The binder covered a loop-rich face of intraflagellar transport protein 25 homolog, where aromatic side chains lay among acidic ones and a few strand residues completed the surface. Every structure and binding effect described here was computed, and nothing was measured.

The target sequence was: MLDVALASAGAQVVLATSSDENFPPENIIDGSGSTFWLTTGLFPQEFIISFTNLMNINNIRLLTTNVEGLSIERSVQNEPVNFEPLTEKVLEFVEGELQSEDIQVDATTAHHLRFVIKSGFDHFISIHRVNVNGSAVH

The starting antibody Fv was: VH: QVQLVQSGAEVKKPGASVKVSCKASGYTSIYYSLHWVRQAPGQGLEWMGRIIILANEKKYAPRLQDRVTMTRDTSTSTVYMELSSLRSEDTAVYYCARKISHRSLYWGQGTTVTVSS VL: DVVMTQSPLSLPVTLGQPASISCKSSQSLLHSDGKTYLNWFQQRPGQSPRRLIYEVSNRDSGVPDRFSGSGSGTDFTLKISRVEAEDVGVYYCMQDSPYLWTFGQGTRLEIK

Here is the predicted structure of the unmutated complex.
């Protein structure tokens, strides 16, 4: 079981709806909790992570700041299209520390994950890391 | 933990500069903003600008942007506001305010700056 | 540029009576996310400002329930249902564009 969402594992962020040039969306998948993607627009904001292949995934871990409403969708297509709902969360405000979520997604396959930030506790939010534990489908 | 402690009162001559500090303990790996607001005697609150701490990104009020500079020192958890080319109308109490989120906002105690000949 | 205009600028009130403060913005404060970032602050004599209300109507932590906020678009109101002696001070509305603040000119509340 590996983190299939790492850039070093071949994953890519193929969409982000806003970006600060100093805090780009690639920081979501670099394996570091000290780098981050910073949004610069109004909600909703979203990003899409594409894996190298169709994956079996077990859980999704998130390190974030000021995220409130979050929905996650998946696609099994070669292209990042035809997303289906996977889960929705309302994250708790955490003063002075990163929000940390570990979402179990039993028996799920995905080639792409779409993260939609519907609302936040401040005007902008940051995504420090997305970790997706899984393996290739054969 | 969210404590904002500002430097002490200053008396300055016209044309000088002043640098006010705000020690904002409890810096973490989170994104938040620190704002400066001043208040001249008998007057209302005037927003001067803000710094986004982790990003080191600054935005200043247009009236002041040629004269104000905000900096940070992450090793001491301290933010500085420097106002140059002081005039008598810059006499005010200067406040720092830390915004963690829409729900979480803290003010420093204020720093009196007096500009007189 | 957003301009915030408060009325009245001076508000003498008898203890135990209600008080109402108006704040008007030069343009709608409704953002495309459906939220309005309108705040109310209290500044007691000789003290730093203290936030009372955020997002139009939410009381900040520790704020008595006699304080309430309302409004939408360009028109906002702070109400005190029964004024107490400790309520003496200056009240400010403030709008928060993404990280750009504009204050109203303030309303001085005094006990008659």
């Amino acid at each position: 079981m590996l983190d299939v969402a790492l850039a070093s594992a071949g994953a890519q962020v193929v969409l982000a709806t806003s970006s600060d040039e100093n805090f780009p969306p690639e920081n979501i998948i670099d394996g570091s909790g000290s780098t981050f993607w910073l949004t610069t627009g109004l909600f909703p904001q979203e990003f899409i992570i594409s894996f190298t292949n169709l994956m079996n995934i077990n859980n999704i871990r998130l390190l974030t700041t000021n995220v409130e409403g979050l929905s996650i969708e998946r696609s099994v297509q070669n292209e990042p299209v035809n997303f289906e709902p996977l889960t929705e969360k309302v994250l708790e405000f955490v003063e002075g520390e990163l929000q940390s979520e570990d979402i179990q997604v039993d028996a799920t396959t995905a080639h792409h994950l779409r993260f939609v930030i519907k609302s936040g506790f401040d005007h902008f939010i940051s995504i420090h890391r997305v970790n997706v534990n899984g393996s290739a489908v054969h | 933990q969210v404590q904002l402690v500002q430097s002490g009162a200053e008396v300055k001559k016209p044309g000088a500069s002043v640098k006010v500090s705000c020690k904002a303990s409890g810096y973490t790996s989170i994104y938040y903003s620190l704002h400066w607001v001043r208040q001249a005697p008998g007057q209302g609150l005037e927003w001067m600008g803000r710094i986004i701490i982790l990003a080191n990104e600054k935005k200043y009020a247009p009236r002041l942007q040629d004269r104000v500079t905000m900096t940070r020192d992450t090793s001491t958890s301290t933010v500085y506001m420097e106002l140059s080319s002081l005039r008598s109308e810059d006499t005010a109490v200067y406040y720092c305010a830390r915004k963690i989120s829409h729900r979480s906002l803290y003010w420093g105690q204020g720093t009196t700056v007096t500009v007189s000949s | 540029d957003v301009v915030m205009t408060q009325s009245p600028l001076s508000l003498p009130v008898t203890l135990g009576q209600p008080a109402s403060i108006s704040c008007k913005s030069s343009q709608s404060l409704l953002h495309s996310d459906g939220k309005t970032y309108l705040n109310w602050f209290q500044q007691r004599p000789g003290q730093s400002p203290r936030r009372l209300i955020y997002e139009v109507s939410n009381r900040d932590s520790g704020v008595p329930d006699r304080f309430s906020g309302s409004g939408s678009g360009t028109d906002f109101t702070l109400k005190i249902s029964r004024v107490e002696a400790e309520d003496v001070g200056v009240y400010y509305c403030m709008q928060d564009s993404p990280y750009l603040w504009t204050f109203g000119q303030g309303t001085r509340l005094e006990i008659k």

Residues are numbered sequentially along each chain, and those of the antibody are marked heavy or light. At the start, heavy CDR-H3 lay against target F93 and E95 and along the target loop from F121 to H123, where light CDR-L3 also made contact. Heavy CDR-H1 reached target L38, G96 and E97, and heavy CDR-H2 met target F23 and F36. Each design was built on and compared with the best so far, the incumbent.

Light S32T was expected to make no real difference. This CDR-L1 serine only grazed target L42, and threonine, with its extra methyl group, merely brushed L42 and F43.

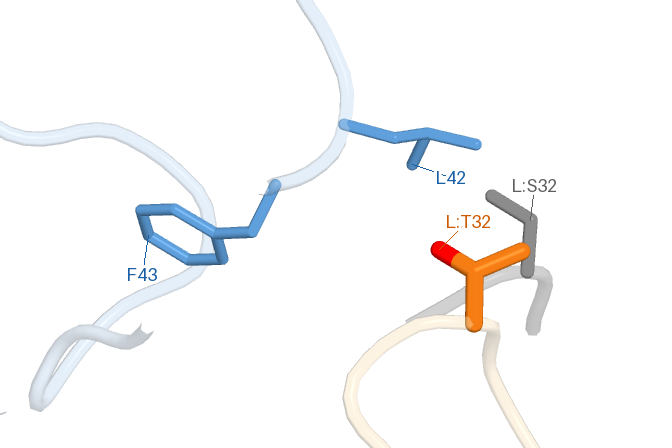
Light S32T is shown with the old side chain in gray, the new one in orange, and target L42 and F43 in blue. The close-ups each come from a single predicted structure, whose polar contacts are dashed; the discussion ignores those that don't recur across predictions.

Heavy R103K left predicted binding about where it was. The CDR-H3 arginine had rested against target F121, while lysine kept the positive charge but hardly reached the ring.

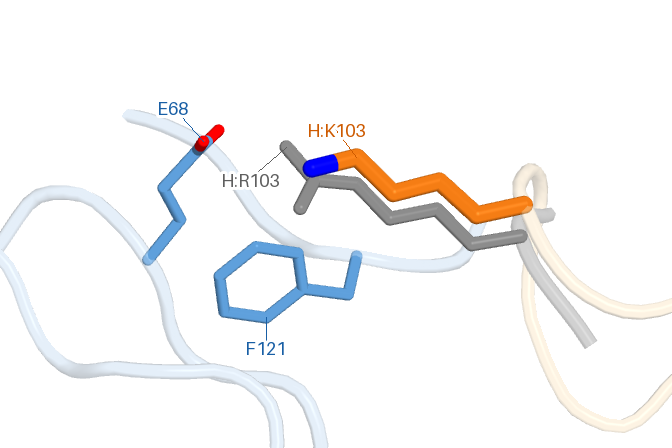
Heavy R103K is shown with target E68 and F121.

Heavy R103Q was expected neither to help nor to hurt. Glutamine dropped the charge and only skimmed target F93 and F121, suggesting that neither the charge nor the packing of the arginine contributed much.

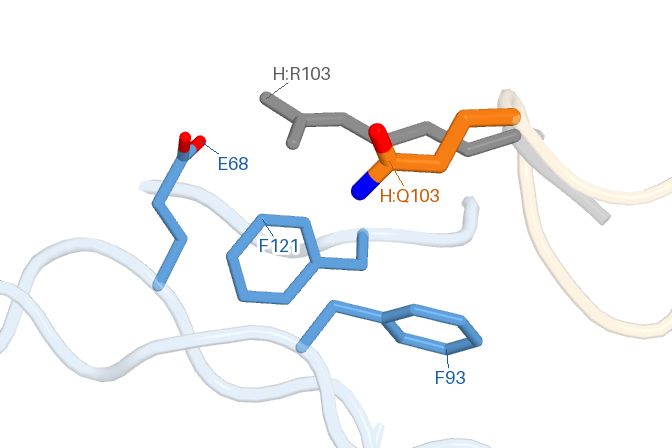
Heavy R103Q appears with target E68, F93 and F121.

For light S97Q, in CDR-L3, the forecast was essentially unchanged. Both side chains made only glancing contact with target H123. Elsewhere, heavy Y31 gained packing against target T65, and heavy Y106 lost its packing against target E95.

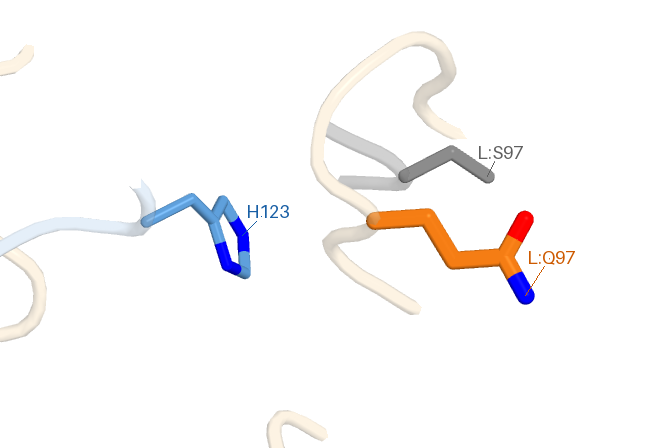
Light S97Q is drawn with target H123.

Heavy K99N came out level in the prediction. The CDR-H3 lysine had formed a salt bridge with target D122, whereas asparagine scarcely met D122 or F121. The pose shifted: heavy Y31 left target L38 for T65, G96 and E97, heavy I30 came off target G96, and heavy S104 came off target F93.

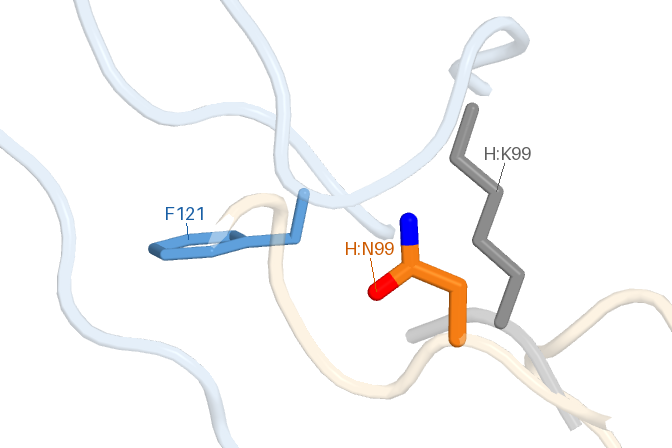
Heavy K99N is shown with target F121, the old binder laid onto the new pose.

Heavy K99T was expected to hurt. Threonine lost the salt bridge and found no stable contact, while heavy I30, S104 and Y106 lost packing, although light K35 gained a hydrogen bond to the backbone of target G120. Asparagine had also given up the bridge, so the difference may have been that heavy Y31 gained no compensating contacts here.

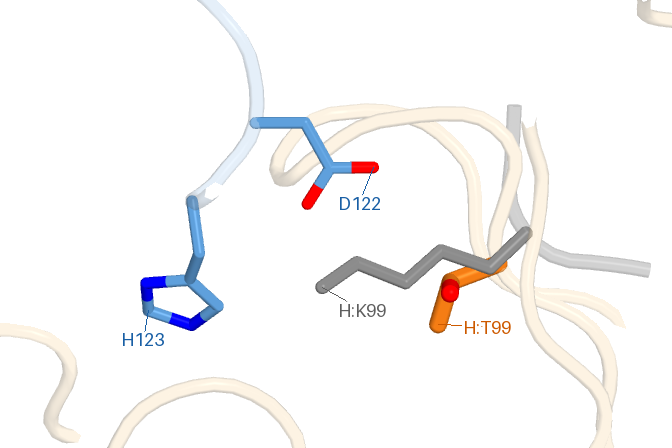
Heavy K99T appears with target D122 and H123.

No appreciable change was expected from heavy H102N. The CDR-H3 histidine had lain along target F121, D122 and H123 and hydrogen-bonded to the H123 backbone. Asparagine retained only the packing against target F121 and the backbone-to-backbone hydrogen bond with it, which apparently sufficed.

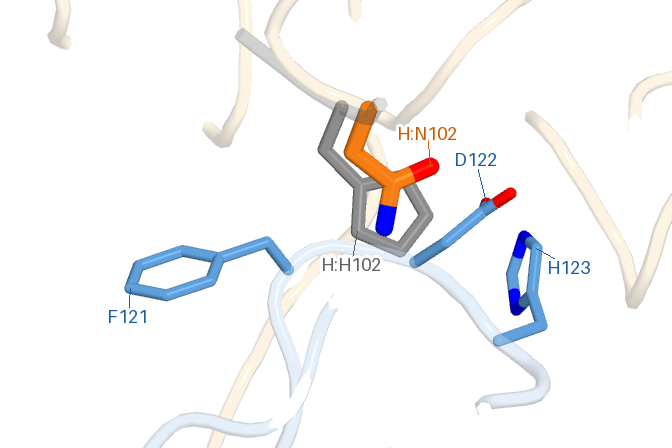
Heavy H102N is drawn with target F121, D122 and H123.

Heavy H102E was expected to hurt badly. The antibody could no longer be placed reliably, leaving no new contacts to read. Since neutral asparagine had been tolerated, a plausible cause was the negative charge introduced beside target D122 and the loop backbone.

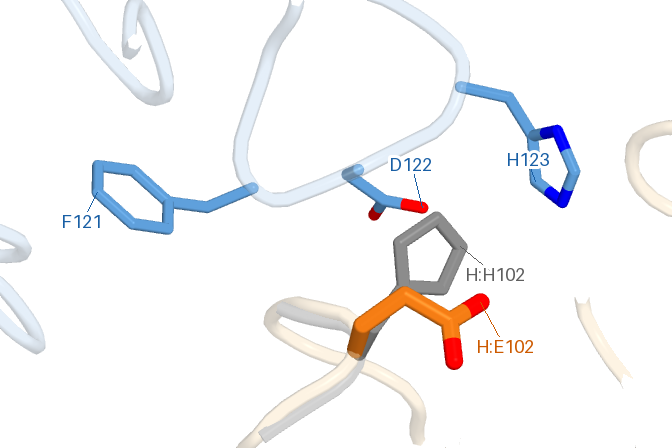
Heavy H102E is drawn with target F121, D122 and H123.

Heavy S101T was expected to help greatly, and this design became the incumbent. Like serine, threonine sat in CDR-H3 against target F93 and F121. Its methyl group may have fitted those rings more snugly, or its branching may have steadied the loop. The pose shifted, taking heavy Y31 from target L38 to T65, G96 and E97. However, heavy K99N had produced the same exchange without benefit, so the contacts alone did not explain the gain.

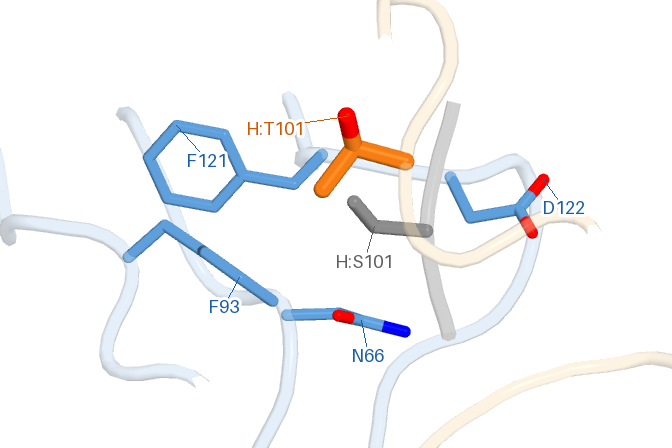
Heavy S101T is shown with target N66, F93, F121 and D122.

On that background, heavy Y31I was expected to hurt. The CDR-H1 tyrosine had spread across target T65, G96, E97 and L98, of which isoleucine kept only T65. Heavy A55 also lost target L38. The shorter, branched side chain probably could not span the surface that the flat ring had covered.

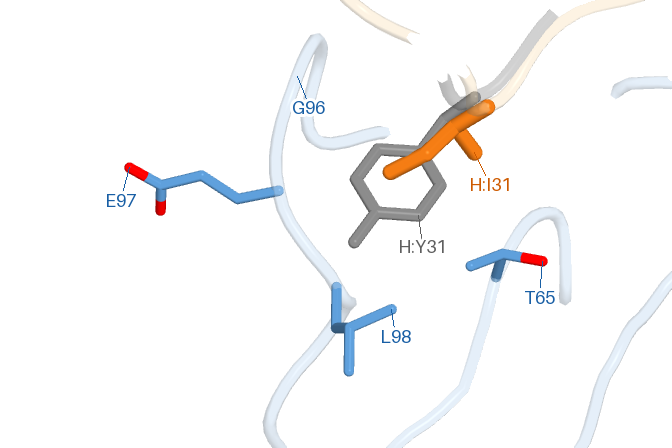
Heavy Y31I appears with target T65, G96, E97 and L98.

Light D96E had little predicted effect. The CDR-L3 aspartate had hydrogen-bonded to target H123 through both backbone and side chain. Glutamate lost the backbone bond and added packing, but brought its charge close to target D122, so gains and costs may have cancelled.

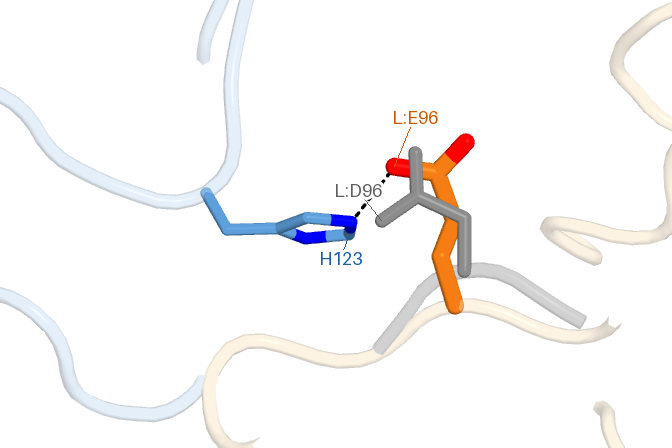
Light D96E is shown with target H123.

With heavy L54S, binding was expected to stay much the same. The CDR-H2 leucine had leaned on target F36 and H128, while serine just grazed F36. Heavy E57 picked up target F23, perhaps offsetting the loss.

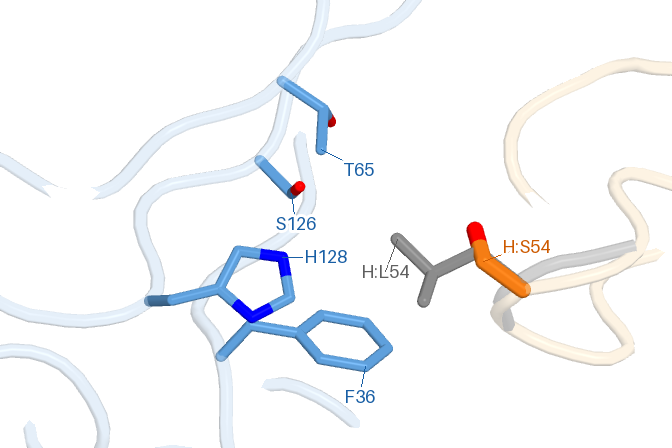
Heavy L54S is drawn with target F36, T65, S126 and H128.

The expectation for light P98N was that it would hurt. The CDR-L3 proline had nestled against target G41, L42 and H123, whereas asparagine only brushed the latter two. Light D96 and Y99 gained contacts, but heavy Y27 lost its hydrogen bond to target E95, and heavy CDR-H2 lost some packing. Proline likely supplied both a nonpolar surface and a useful constraint on the loop.

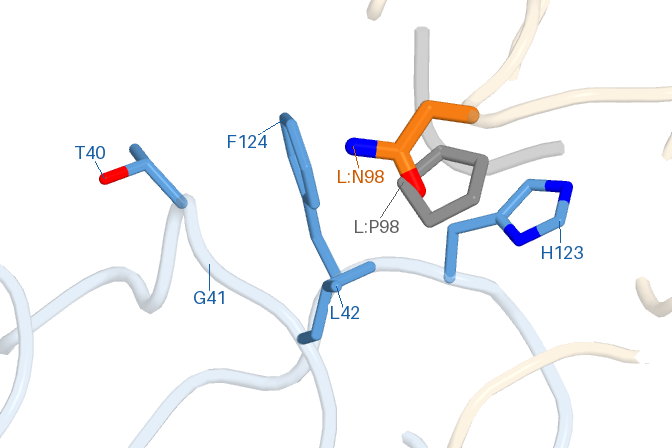
Light P98N appears with target T40, G41, L42, H123 and F124.

Light H31Q was predicted to be neutral. Histidine and glutamine alike barely reached target H123 from CDR-L1, so there seemed little to gain or lose.

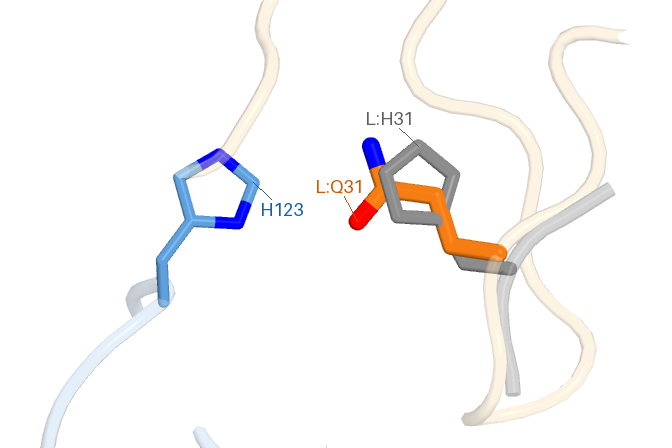
Light H31Q is shown with target H123.

Heavy L54F was expected to help, and the edit was kept. Phenylalanine preserved the leucine's contacts with target F36 and H128 and extended to F124 and S126, though heavy A55 lost target L38. Heavy E57 gained target F23, as it had with serine, so the benefit more likely came from the larger ring fitting this aromatic patch.

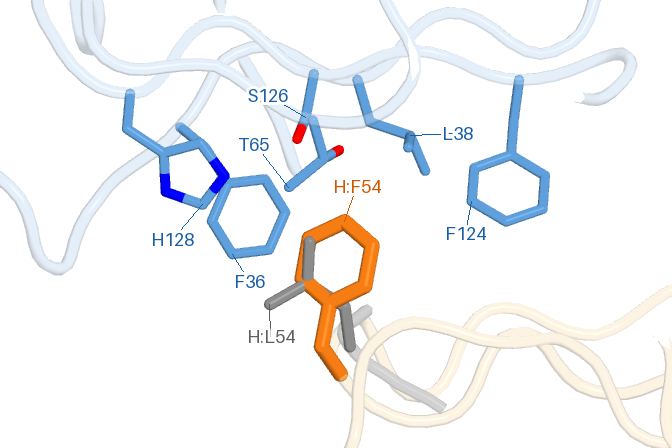
Heavy L54F is drawn with target F36, L38, T65, F124, S126 and H128.

The best design overall was heavy S101T+L54F, which had a confidently modelled interface and was expected to bind far better than the starting antibody.

Its sequence was: VH: QVQLVQSGAEVKKPGASVKVSCKASGYTSIYYSLHWVRQAPGQGLEWMGRIIIFANEKKYAPRLQDRVTMTRDTSTSTVYMELSSLRSEDTAVYYCARKITHRSLYWGQGTTVTVSS VL: DVVMTQSPLSLPVTLGQPASISCKSSQSLLHSDGKTYLNWFQQRPGQSPRRLIYEVSNRDSGVPDRFSGSGSGTDFTLKISRVEAEDVGVYYCMQDSPYLWTFGQGTRLEIK

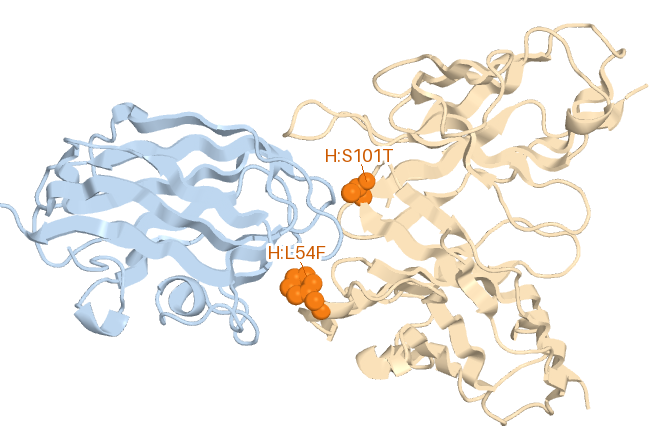
The final complex is shown with the target in pale blue, the binder in pale orange, and the side chains of heavy S101T+L54F as orange spheres.

For this target, the predictions favored close packing against its aromatic patches and neighboring loops. They preferred threonine to serine at heavy 101, against target F93 and F121, and phenylalanine at heavy 54, among target F36, F124 and H128. They also favored keeping the broad ring of heavy Y31 over target G96 to L98, and the compact ring of light P98 against target G41, L42 and H123. Heavy 102 accepted histidine or asparagine, both of which paired with the backbone of target F121. At heavy 99, lysine bridged to target D122, although asparagine served about as well in a shifted pose.

The choices they disfavored were glutamate at heavy 102 above all, along with threonine at heavy 99, isoleucine at heavy 31 and asparagine at light 98. The polar swaps tried at heavy 103 and at light 31, 32, 96 and 97 were tolerated, but offered no predicted gain.